Editing a nanobody against an anti-sigma factor antagonist

The starting design is a nanobody that sits against helices and a loop of its target, an anti-sigma factor antagonist from the Terrabacteria group. Structures and outcomes alike are computed rather than measured, with each effect judged by comparing modelled interfaces.

Target: MAQQMTETSVRPVDNAASVIDILGEITARSEEQLMEAYARASGAETRVVILNFVRLDYMNSGGIGLLVTMLVRANRQKQKLCVYGLNEHYRQIFELTRLDEAIAIYDDEPAAVAGAKAS

Starting binder: QVQLVESGGGMVQPGGSLRLSCAASGFTFSRSMMSWVRRAPGKGPEWVSVILPVGGITSYADSVEGRFTISRDNAKNTLYLQMNSLKPEDTALYYCARYGRVGLYGEQSYWGQGTQVTVSS

In silico complex, binder last:
């Protein structure tokens, strides 16, 4: 288990935006950790939840399913979900599955914060 | 014109099964995220499930996970919901929906007319 861990941390970046830092992997086994992080990130005034994938090592189809679950929960709370730090491989997967049409992809944290608020 | 026509509802006993179908037309079904939503009597809409256009990627509400299976046939422009181990609380009008850019209620979303599912002794 030591090599297949999901670690998360939650950082508010202003009154309406929170970042979830993700380290390691996202698979179906990451559900509890990822959803608990979303719950901590999602306050009453949160309008944007940003996933930081800079330190993501691995993600499979089960993990993408968890991202879709988080997206639906965020939309029900009138929040936008967006990401930054995807490597080229995972960026291409978002595009092939059309997930990028619902989850905006940015190059870095300042771009994600500014872009999500501008829409 | 976008059209979503649901079918397959009916009355079943608790523990029973039903399979819902949704015929889609008027848009590129094979490129669209699709969803099932339900409305129980006297309640607001509840999201049930979503499926991405490719890759077999799905997600479910906690209340139905393990019992319901969403699927699609892009060649037939048809969305499905297999409902097993049905409970009285699953009684609702079930809608097929195209998931929009900002969810089920915003721009580019569309809902069908619904098919009734009733689970009772």
């Amino acid at each position: 288990m030591a090599q297949q861990m999901t670690e998360t941390s939650v950082r508010p970046v202003d009154n309406a935006a929170s970042v979830i830092d993700i380290l390691g992997e996202i698979t179906a086994r990451s559900e509890e950790q990822l959803m608990e992080a979303y719950a901590r990130a999602s306050g009453a005034e949160t309008r944007v939840v940003i996933l930081n994938f800079v330190r993501l090592d691995y993600m499979n189809s089960g993990g993408i399913g968890l991202l879709v679950t988080m997206l639906v929960r965020a939309n029900r709370q009138k929040q936008k979900l967006c990401v930054y730090g995807l490597n080229e491989h995972y960026r291409q997967i978002f595009e092939l599955t059309r997930l990028d049409e619902a989850i905006a992809i940015y190059d870095d944290e300042p771009a994600a914060v500014a872009g999500a608020k501008a829409s | 014109q976008v059209q979503l026509v649901e079918s397959g509802g009916g009355m079943v006993q608790p523990g029973g099964s039903l399979r819902l179908s949704c015929a889609a037309s008027g848009f590129t079904f094979s490129r669209s995220m699709m969803s099932w939503v339900r409305r129980a009597p006297g309640k607001g809409p509840e999201w049930v499930s979503v499926i991405l256009p490719v890759g077999g990627i799905t997600s479910y509400a906690d209340s139905v996970e393990g019992r319901f299976t969403i699927s699609r046939d892009n060649a037939k422009n048809t969305l499905y919901l297999q409902m097993n181990s049905l409970k009285p609380e699953d009684t609702a009008l079930y809608y097929c929906a195209r998931y929009g850019r900002v969810g089920l209620y915003g721009e580019q979303s569309y809902w069908g007319q619904g098919t009734q599912v009733t689970v009772s002794s």

Numbering is sequential along each chain. The binder's CDR2 loop lays L52, P53, V54 and I57 across a largely nonpolar patch formed by target I64, V68 and T97 to L99. Binder W47, in the framework, and Y99, in CDR3, meet target V72. Each mutant is made from the parent, the best design so far, and only improvements carry forward. Edited positions always belong to the binder.

Problem: What comes of M to P at position 33, I to V at position 57 and V to L at position 102?

Solution: The mutant is a much poorer predicted binder and cannot be placed reliably. In the parent, I57 touches target I64 and T97, while M33 and V102 make only glancing contact. Valine may fall short, or proline may distort CDR1.

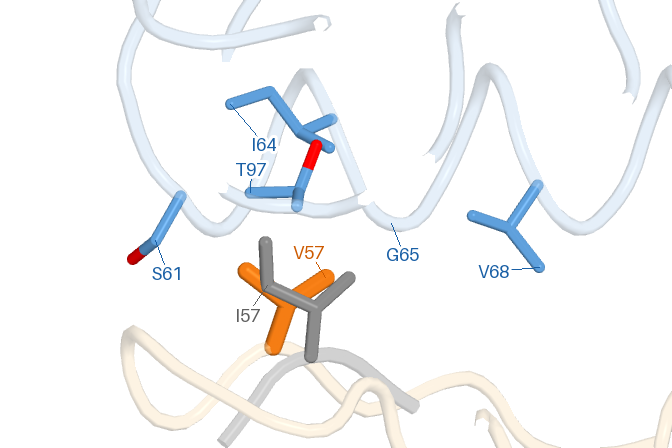
I to V at position 57 near target I64 and T97, with the old side chain gray, the new one orange and target residues blue. Only one of the repeated predictions is pictured each time, with dashes for its possible hydrogen bonds; only those that persist from model to model count as bonds in the text.

Problem: How do I to S at position 57 and R to K at position 101 fare?

Solution: They give a far poorer predicted binder with no dependable pose. Serine offers less nonpolar surface to target I64 and T97, and lysine may miss arginine's hydrogen bond to the backbone of target E101.

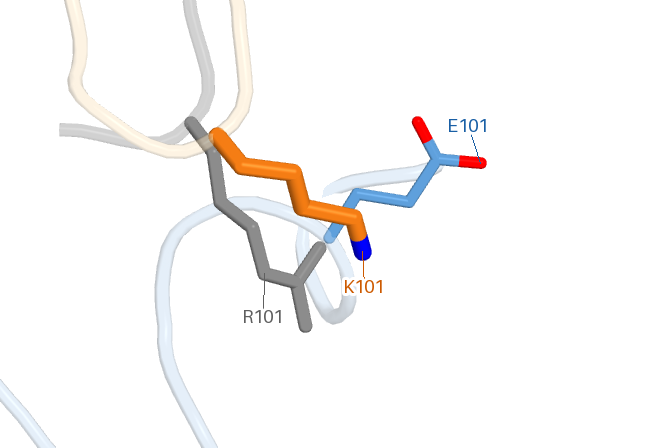
R to K at position 101 near target E101, with the mutant laid onto the parent's pose.

Problem: What about L to I at position 52, S to D at position 59 and Y to H at position 99?

Solution: This is a much poorer predicted binder, of uncertain placement. The parent's L52 and S59 both rest on target V68, where aspartate's charge could be costly to bury. Histidine might also lose tyrosine's contacts with target V72 and N75.

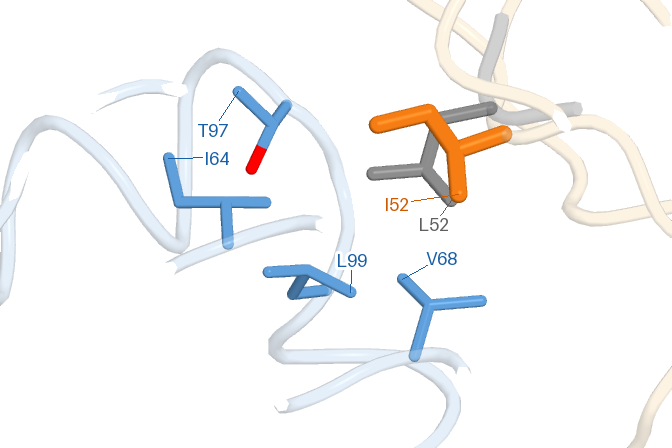
L to I at position 52 near target V68 and L99.

Problem: What follows from L to N at position 52 and Y to N at position 99?

Solution: A far poorer predicted binder results, with no trustworthy pose. The old side chains cover target V68, L99 and V72, greasy residues that small, polar asparagines probably suit badly.

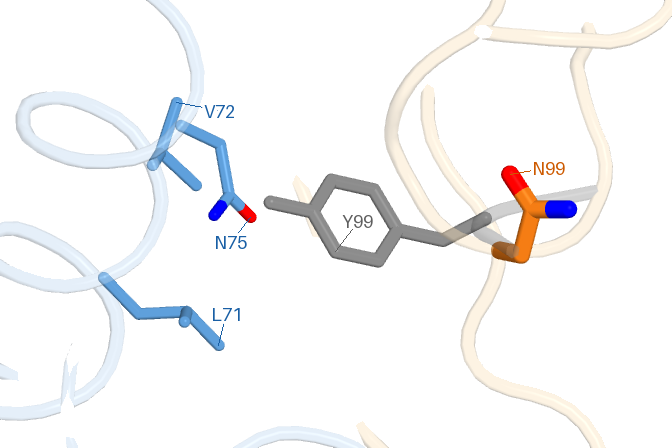
Y to N at position 99 near target V72 and N75, with the mutant laid onto the parent's pose.

Problem: What do G to F at position 55, V to Y at position 102 and L to V at position 104 do?

Solution: They make a better predicted binder, which becomes the parent. F55 reaches target T97, where glycine had no steady contact. Y102 lies against target K80, whereas valine only grazed target N75. Position 104 makes no lasting contact either way. The added rings may enlarge the interface, though neither is tested alone.

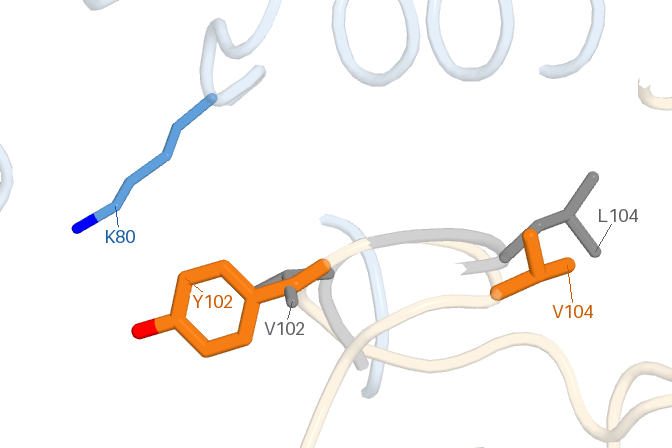
V to Y at position 102 and L to V at position 104, with target K80.

Problem: How do G to R at position 100 and Y to K at position 102 compare?

Solution: The mutant is a poorer predicted binder. Neither new CDR3 residue holds a contact, and tyrosine's contact with target K80 is gone. That target lysine may also repel the added positive charges.

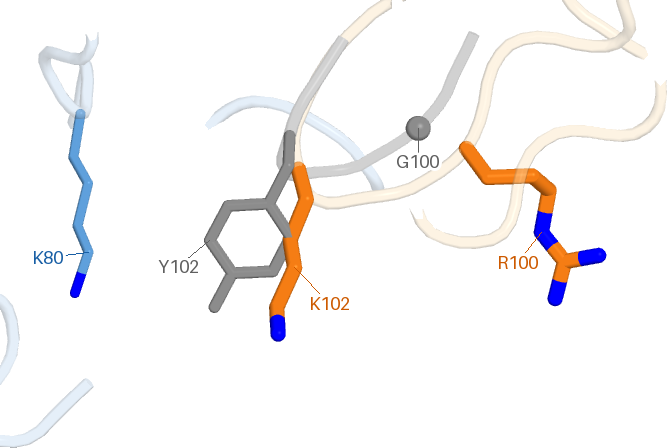
G to R at position 100 and Y to K at position 102, with target K80.

Problem: What happens with L to Y at position 52 and P to E at position 53?

Solution: The pair yields a much poorer predicted binder without a credible pose. L52 and P53 together fit against target V68 and T97 to L99. Tyrosine may crowd that space, and losing proline may loosen CDR2.

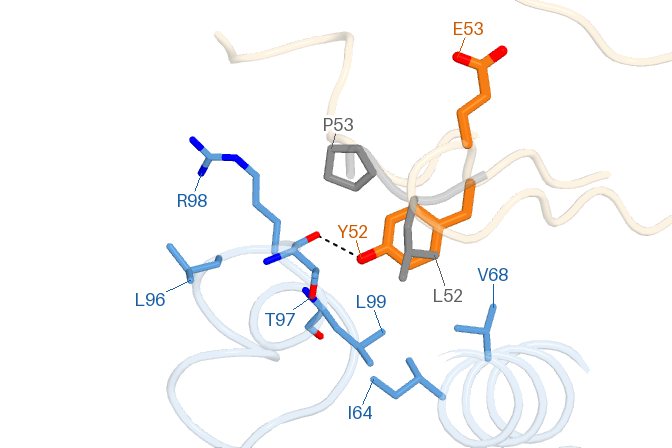
L to Y at position 52 and P to E at position 53 near target V68, T97 and R98.

Problem: And L to M at position 52 with V to W at position 54?

Solution: This is a far poorer predicted binder, with its placement unresolved. Both old residues touch target T97. The replacements remain hydrophobic, which suggests that shape matters too.

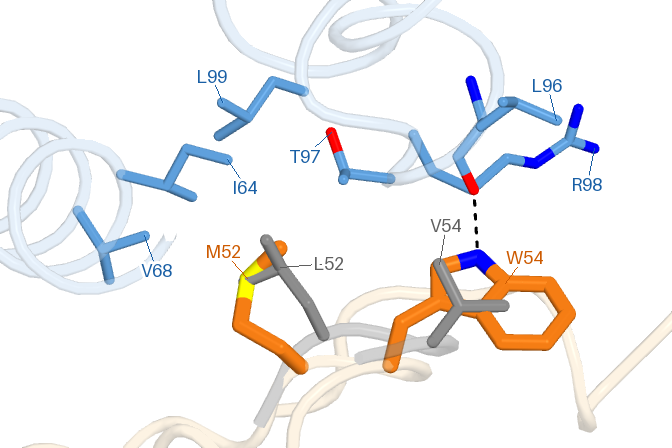
L to M at position 52 and V to W at position 54 near target V68 and T97.

Problem: What is the effect of M to I at position 33 and Y to F at position 99?

Solution: The result is a better predicted binder, and both edits carry forward. I33 keeps methionine's contact with target L99 and adds target R98. F99 gives up a hydrogen bond to target N75 and only brushes target L71, V72 and A102. Elsewhere, binder V50 gains target V68, binder V54 gains target L96, and binder Y102 forms a backbone hydrogen bond to target N75, so the benefit may be spread out.

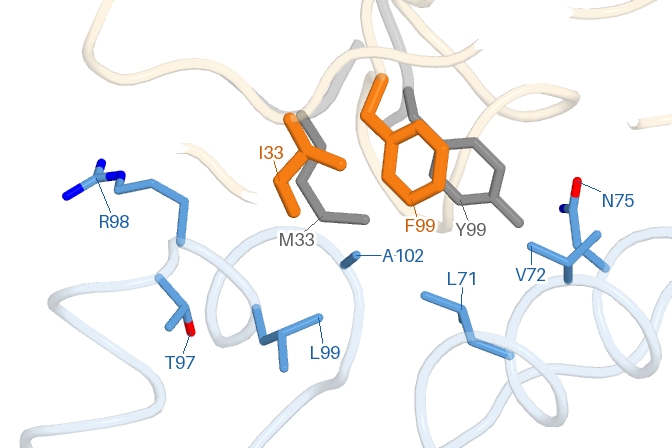
M to I at position 33 and Y to F at position 99 near target L71, N75, R98 and L99.

Problem: Where do V to D at position 54 and F to Y at position 55 lead?

Solution: They lead to a much poorer predicted binder that lacks a reliable pose. V54 and F55 both cover target L96 and T97, where a charge or hydroxyl might have to shed water without finding a partner.

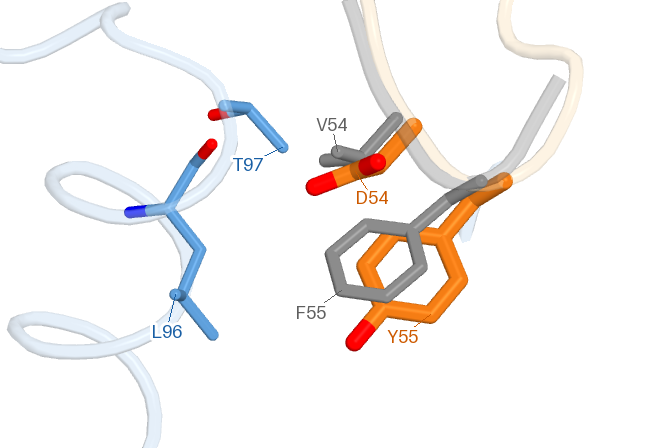
V to D at position 54 and F to Y at position 55 near target L96 and T97.

Problem: What about Y to L at position 102 and V to P at position 104?

Solution: The mutant is a comparable predicted binder, so the parent stays. Leucine loses tyrosine's contacts with target K80 and S119 and merely skims target N75. New contacts from P104 to target K78 and binder F99 to target L71 may compensate.

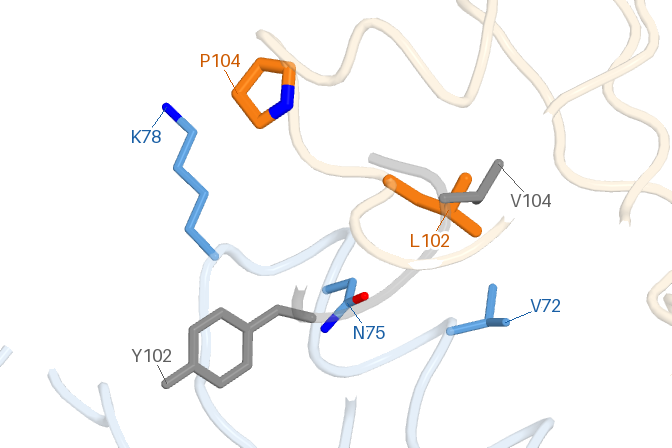
Y to L at position 102 and V to P at position 104 near target N75 and K78, with the parent laid onto the mutant's pose.

Problem: How do I to F at position 33 and Y to T at position 102 fare?

Solution: They produce a far poorer predicted binder. F33 reaches further, to target L71 and A102, but CDR2 loses contacts with target V68, L96 and T97, perhaps displaced by the ring. T102 also lacks the parent's hydrogen bonds to target N75 and S119.

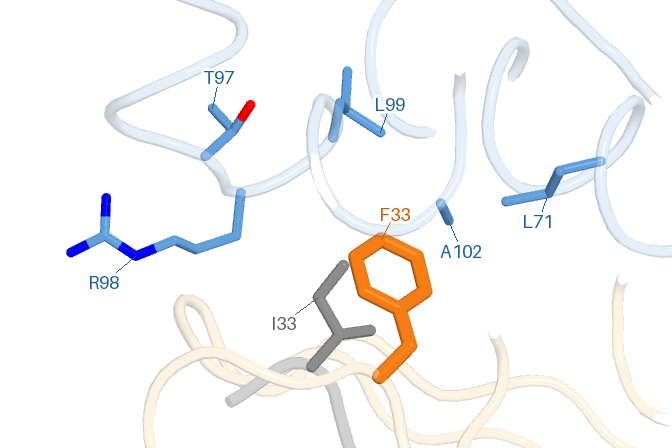
I to F at position 33 near target L71, R98, L99 and A102.

Problem: What comes of V to F at position 54, Y to Q at position 102 and G to F at position 103?

Solution: A much poorer predicted binder emerges. F54 keeps target L96 but loses target T97, and Q102 disengages. F103 meets target N75 while binder Y105 loses target N75 and R76, so one ring may displace another.

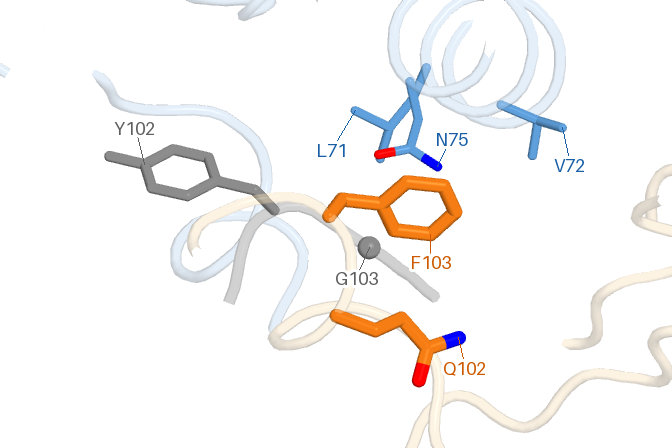
Y to Q at position 102 and G to F at position 103 near target N75, with the parent laid onto the mutant's pose.

Problem: What do I to T at position 33 and F to I at position 55 do?

Solution: They make a far poorer predicted binder with no settled pose. Polar threonine may suit target L99 less well, and isoleucine may not span target L96 and T97 as the ring does.

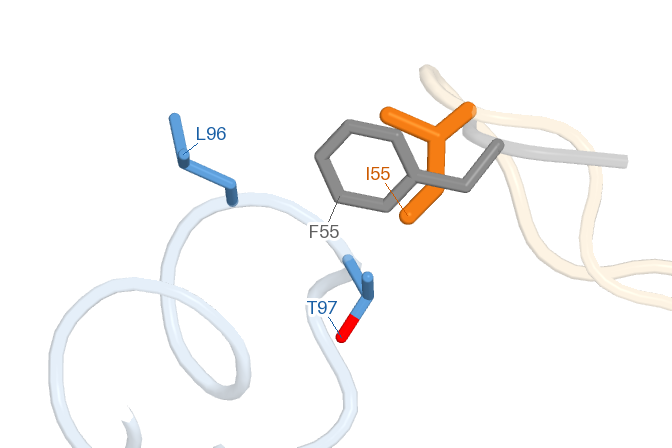
F to I at position 55 near target L96 and T97.

Problem: What happens with I to Q at position 57 and G to R at position 100?

Solution: This is a much poorer predicted binder. Q57 still meets target S61 and I64, and R100 gains a backbone hydrogen bond to target N75. However, binder I33 loses target R98 and L99, and binder L52 loses target T97, which may outweigh that gain.

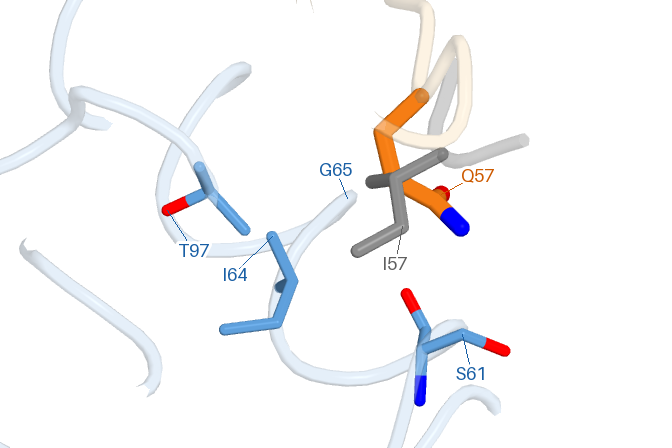
I to Q at position 57 near target S61 and I64.

Problem: How about P to L at position 53, I to S at position 57 and F to V at position 99?

Solution: Together they give a far poorer predicted binder that cannot be positioned with confidence. The parent's P53 touches target T97 and R98, and its I57 touches target S61 and I64, so both sides of the patch may suffer.

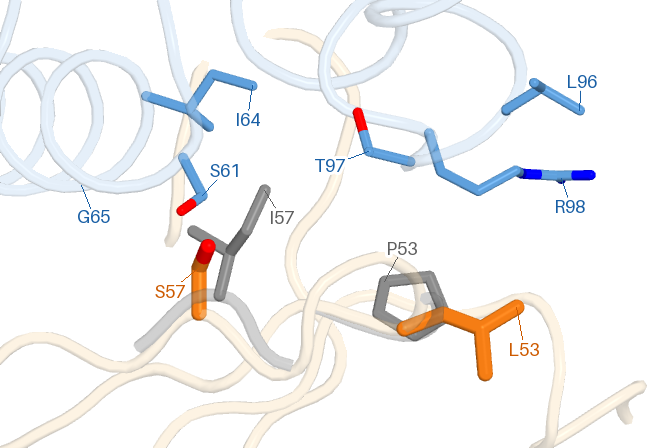
P to L at position 53 and I to S at position 57 near target S61, I64, T97 and R98.

Problem: What follows from V to G at position 54 and Y to K at position 102?

Solution: The mutant is a poorer predicted binder. Lacking a side chain, G54 loses target L96 and scarcely reaches target T97. K102 keeps the backbone hydrogen bond to target N75 but loses target K80 and S119.

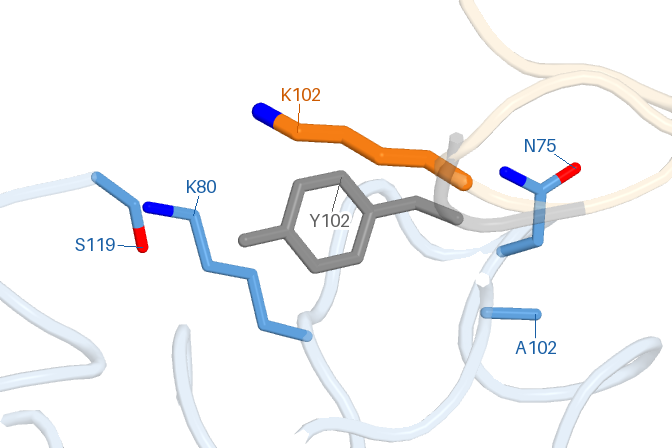
Y to K at position 102 near target N75, K80 and S119.

Problem: Where do I to Y at position 33 and I to H at position 57 lead?

Solution: They lead to a much poorer predicted binder whose pose is in doubt. The parent's I33 fits against target R98 and L99, and its I57 against target S61 and I64. Bulkier, more polar rings may not sit well in those places.

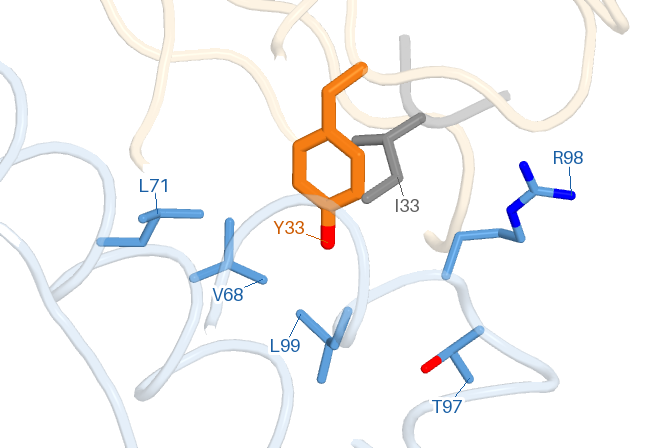
I to Y at position 33 near target R98 and L99.

Problem: What is the effect of R to Q at position 31 and S to V at position 59?

Solution: A better predicted binder results and becomes the parent. Neutral glutamine removes a positive CDR1 charge near target R98, probably easing repulsion. Valine forfeits serine's hydrogen bonds to target G65 and T69 but sets a nonpolar side chain against target G65 and V68. Binder F55 also gains target I93, while binder L52 loses target L99. Neither edit can be credited alone.

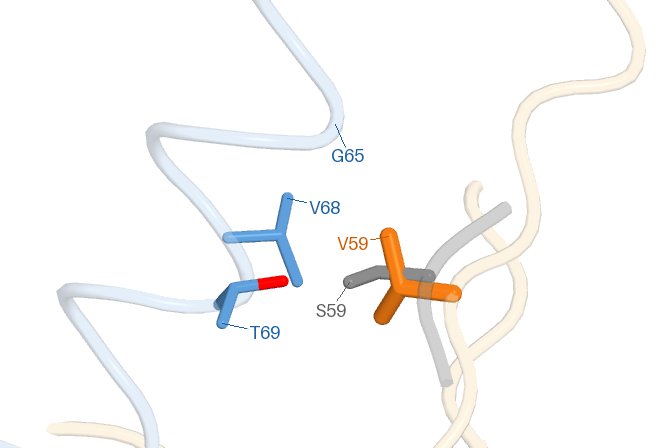
S to V at position 59 near target G65, V68 and T69.

That last mutant is the best design overall, a far better predicted binder than the start, with a confidently modelled interface. It carries the new residues Q31, I33, F55, V59, F99, Y102 and V104.

Final binder: QVQLVESGGGMVQPGGSLRLSCAASGFTFSQSIMSWVRRAPGKGPEWVSVILPVFGITVYADSVEGRFTISRDNAKNTLYLQMNSLKPEDTALYYCARFGRYGVYGEQSYWGQGTQVTVSS

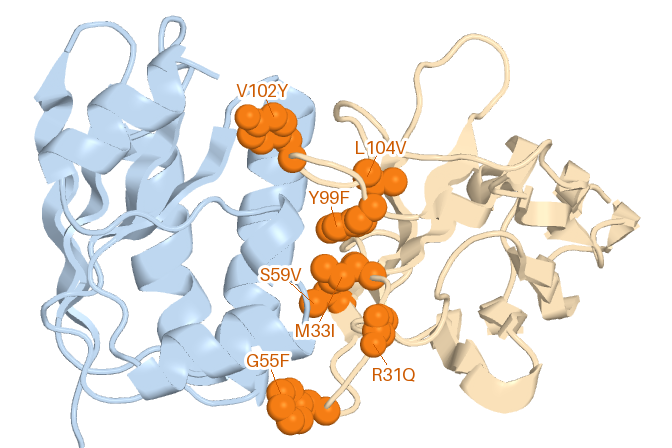
The whole final complex, with the target pale blue, the binder pale orange and side chains that differ from the start as orange spheres.

Against this target, the predictions favor a closely fitted nonpolar face. Binder V50, L52, I57 and V59 cover the target helix around I64 and V68, while binder W47 and F99 set rings against target V72 and L71. Compact nonpolar residues at binder positions 33, 53 and 54, with phenylalanine at 55, cover target I93 and L96 to L99. Binder Y102 and Y105 add backbone hydrogen bonds to target N75, although leucine at 102 is tolerated alongside proline at 104.

Because the edits always come in groups, advice on any one position is an inference. The predictions disfavor polar or charged replacements within the CDR2 patch, aromatic rings at binder positions 33, 52 and 54, and positive charge near target R98 or K80. Even mutants with conservative edits at 52 or 57 fare badly, which suggests keeping leucine and isoleucine there.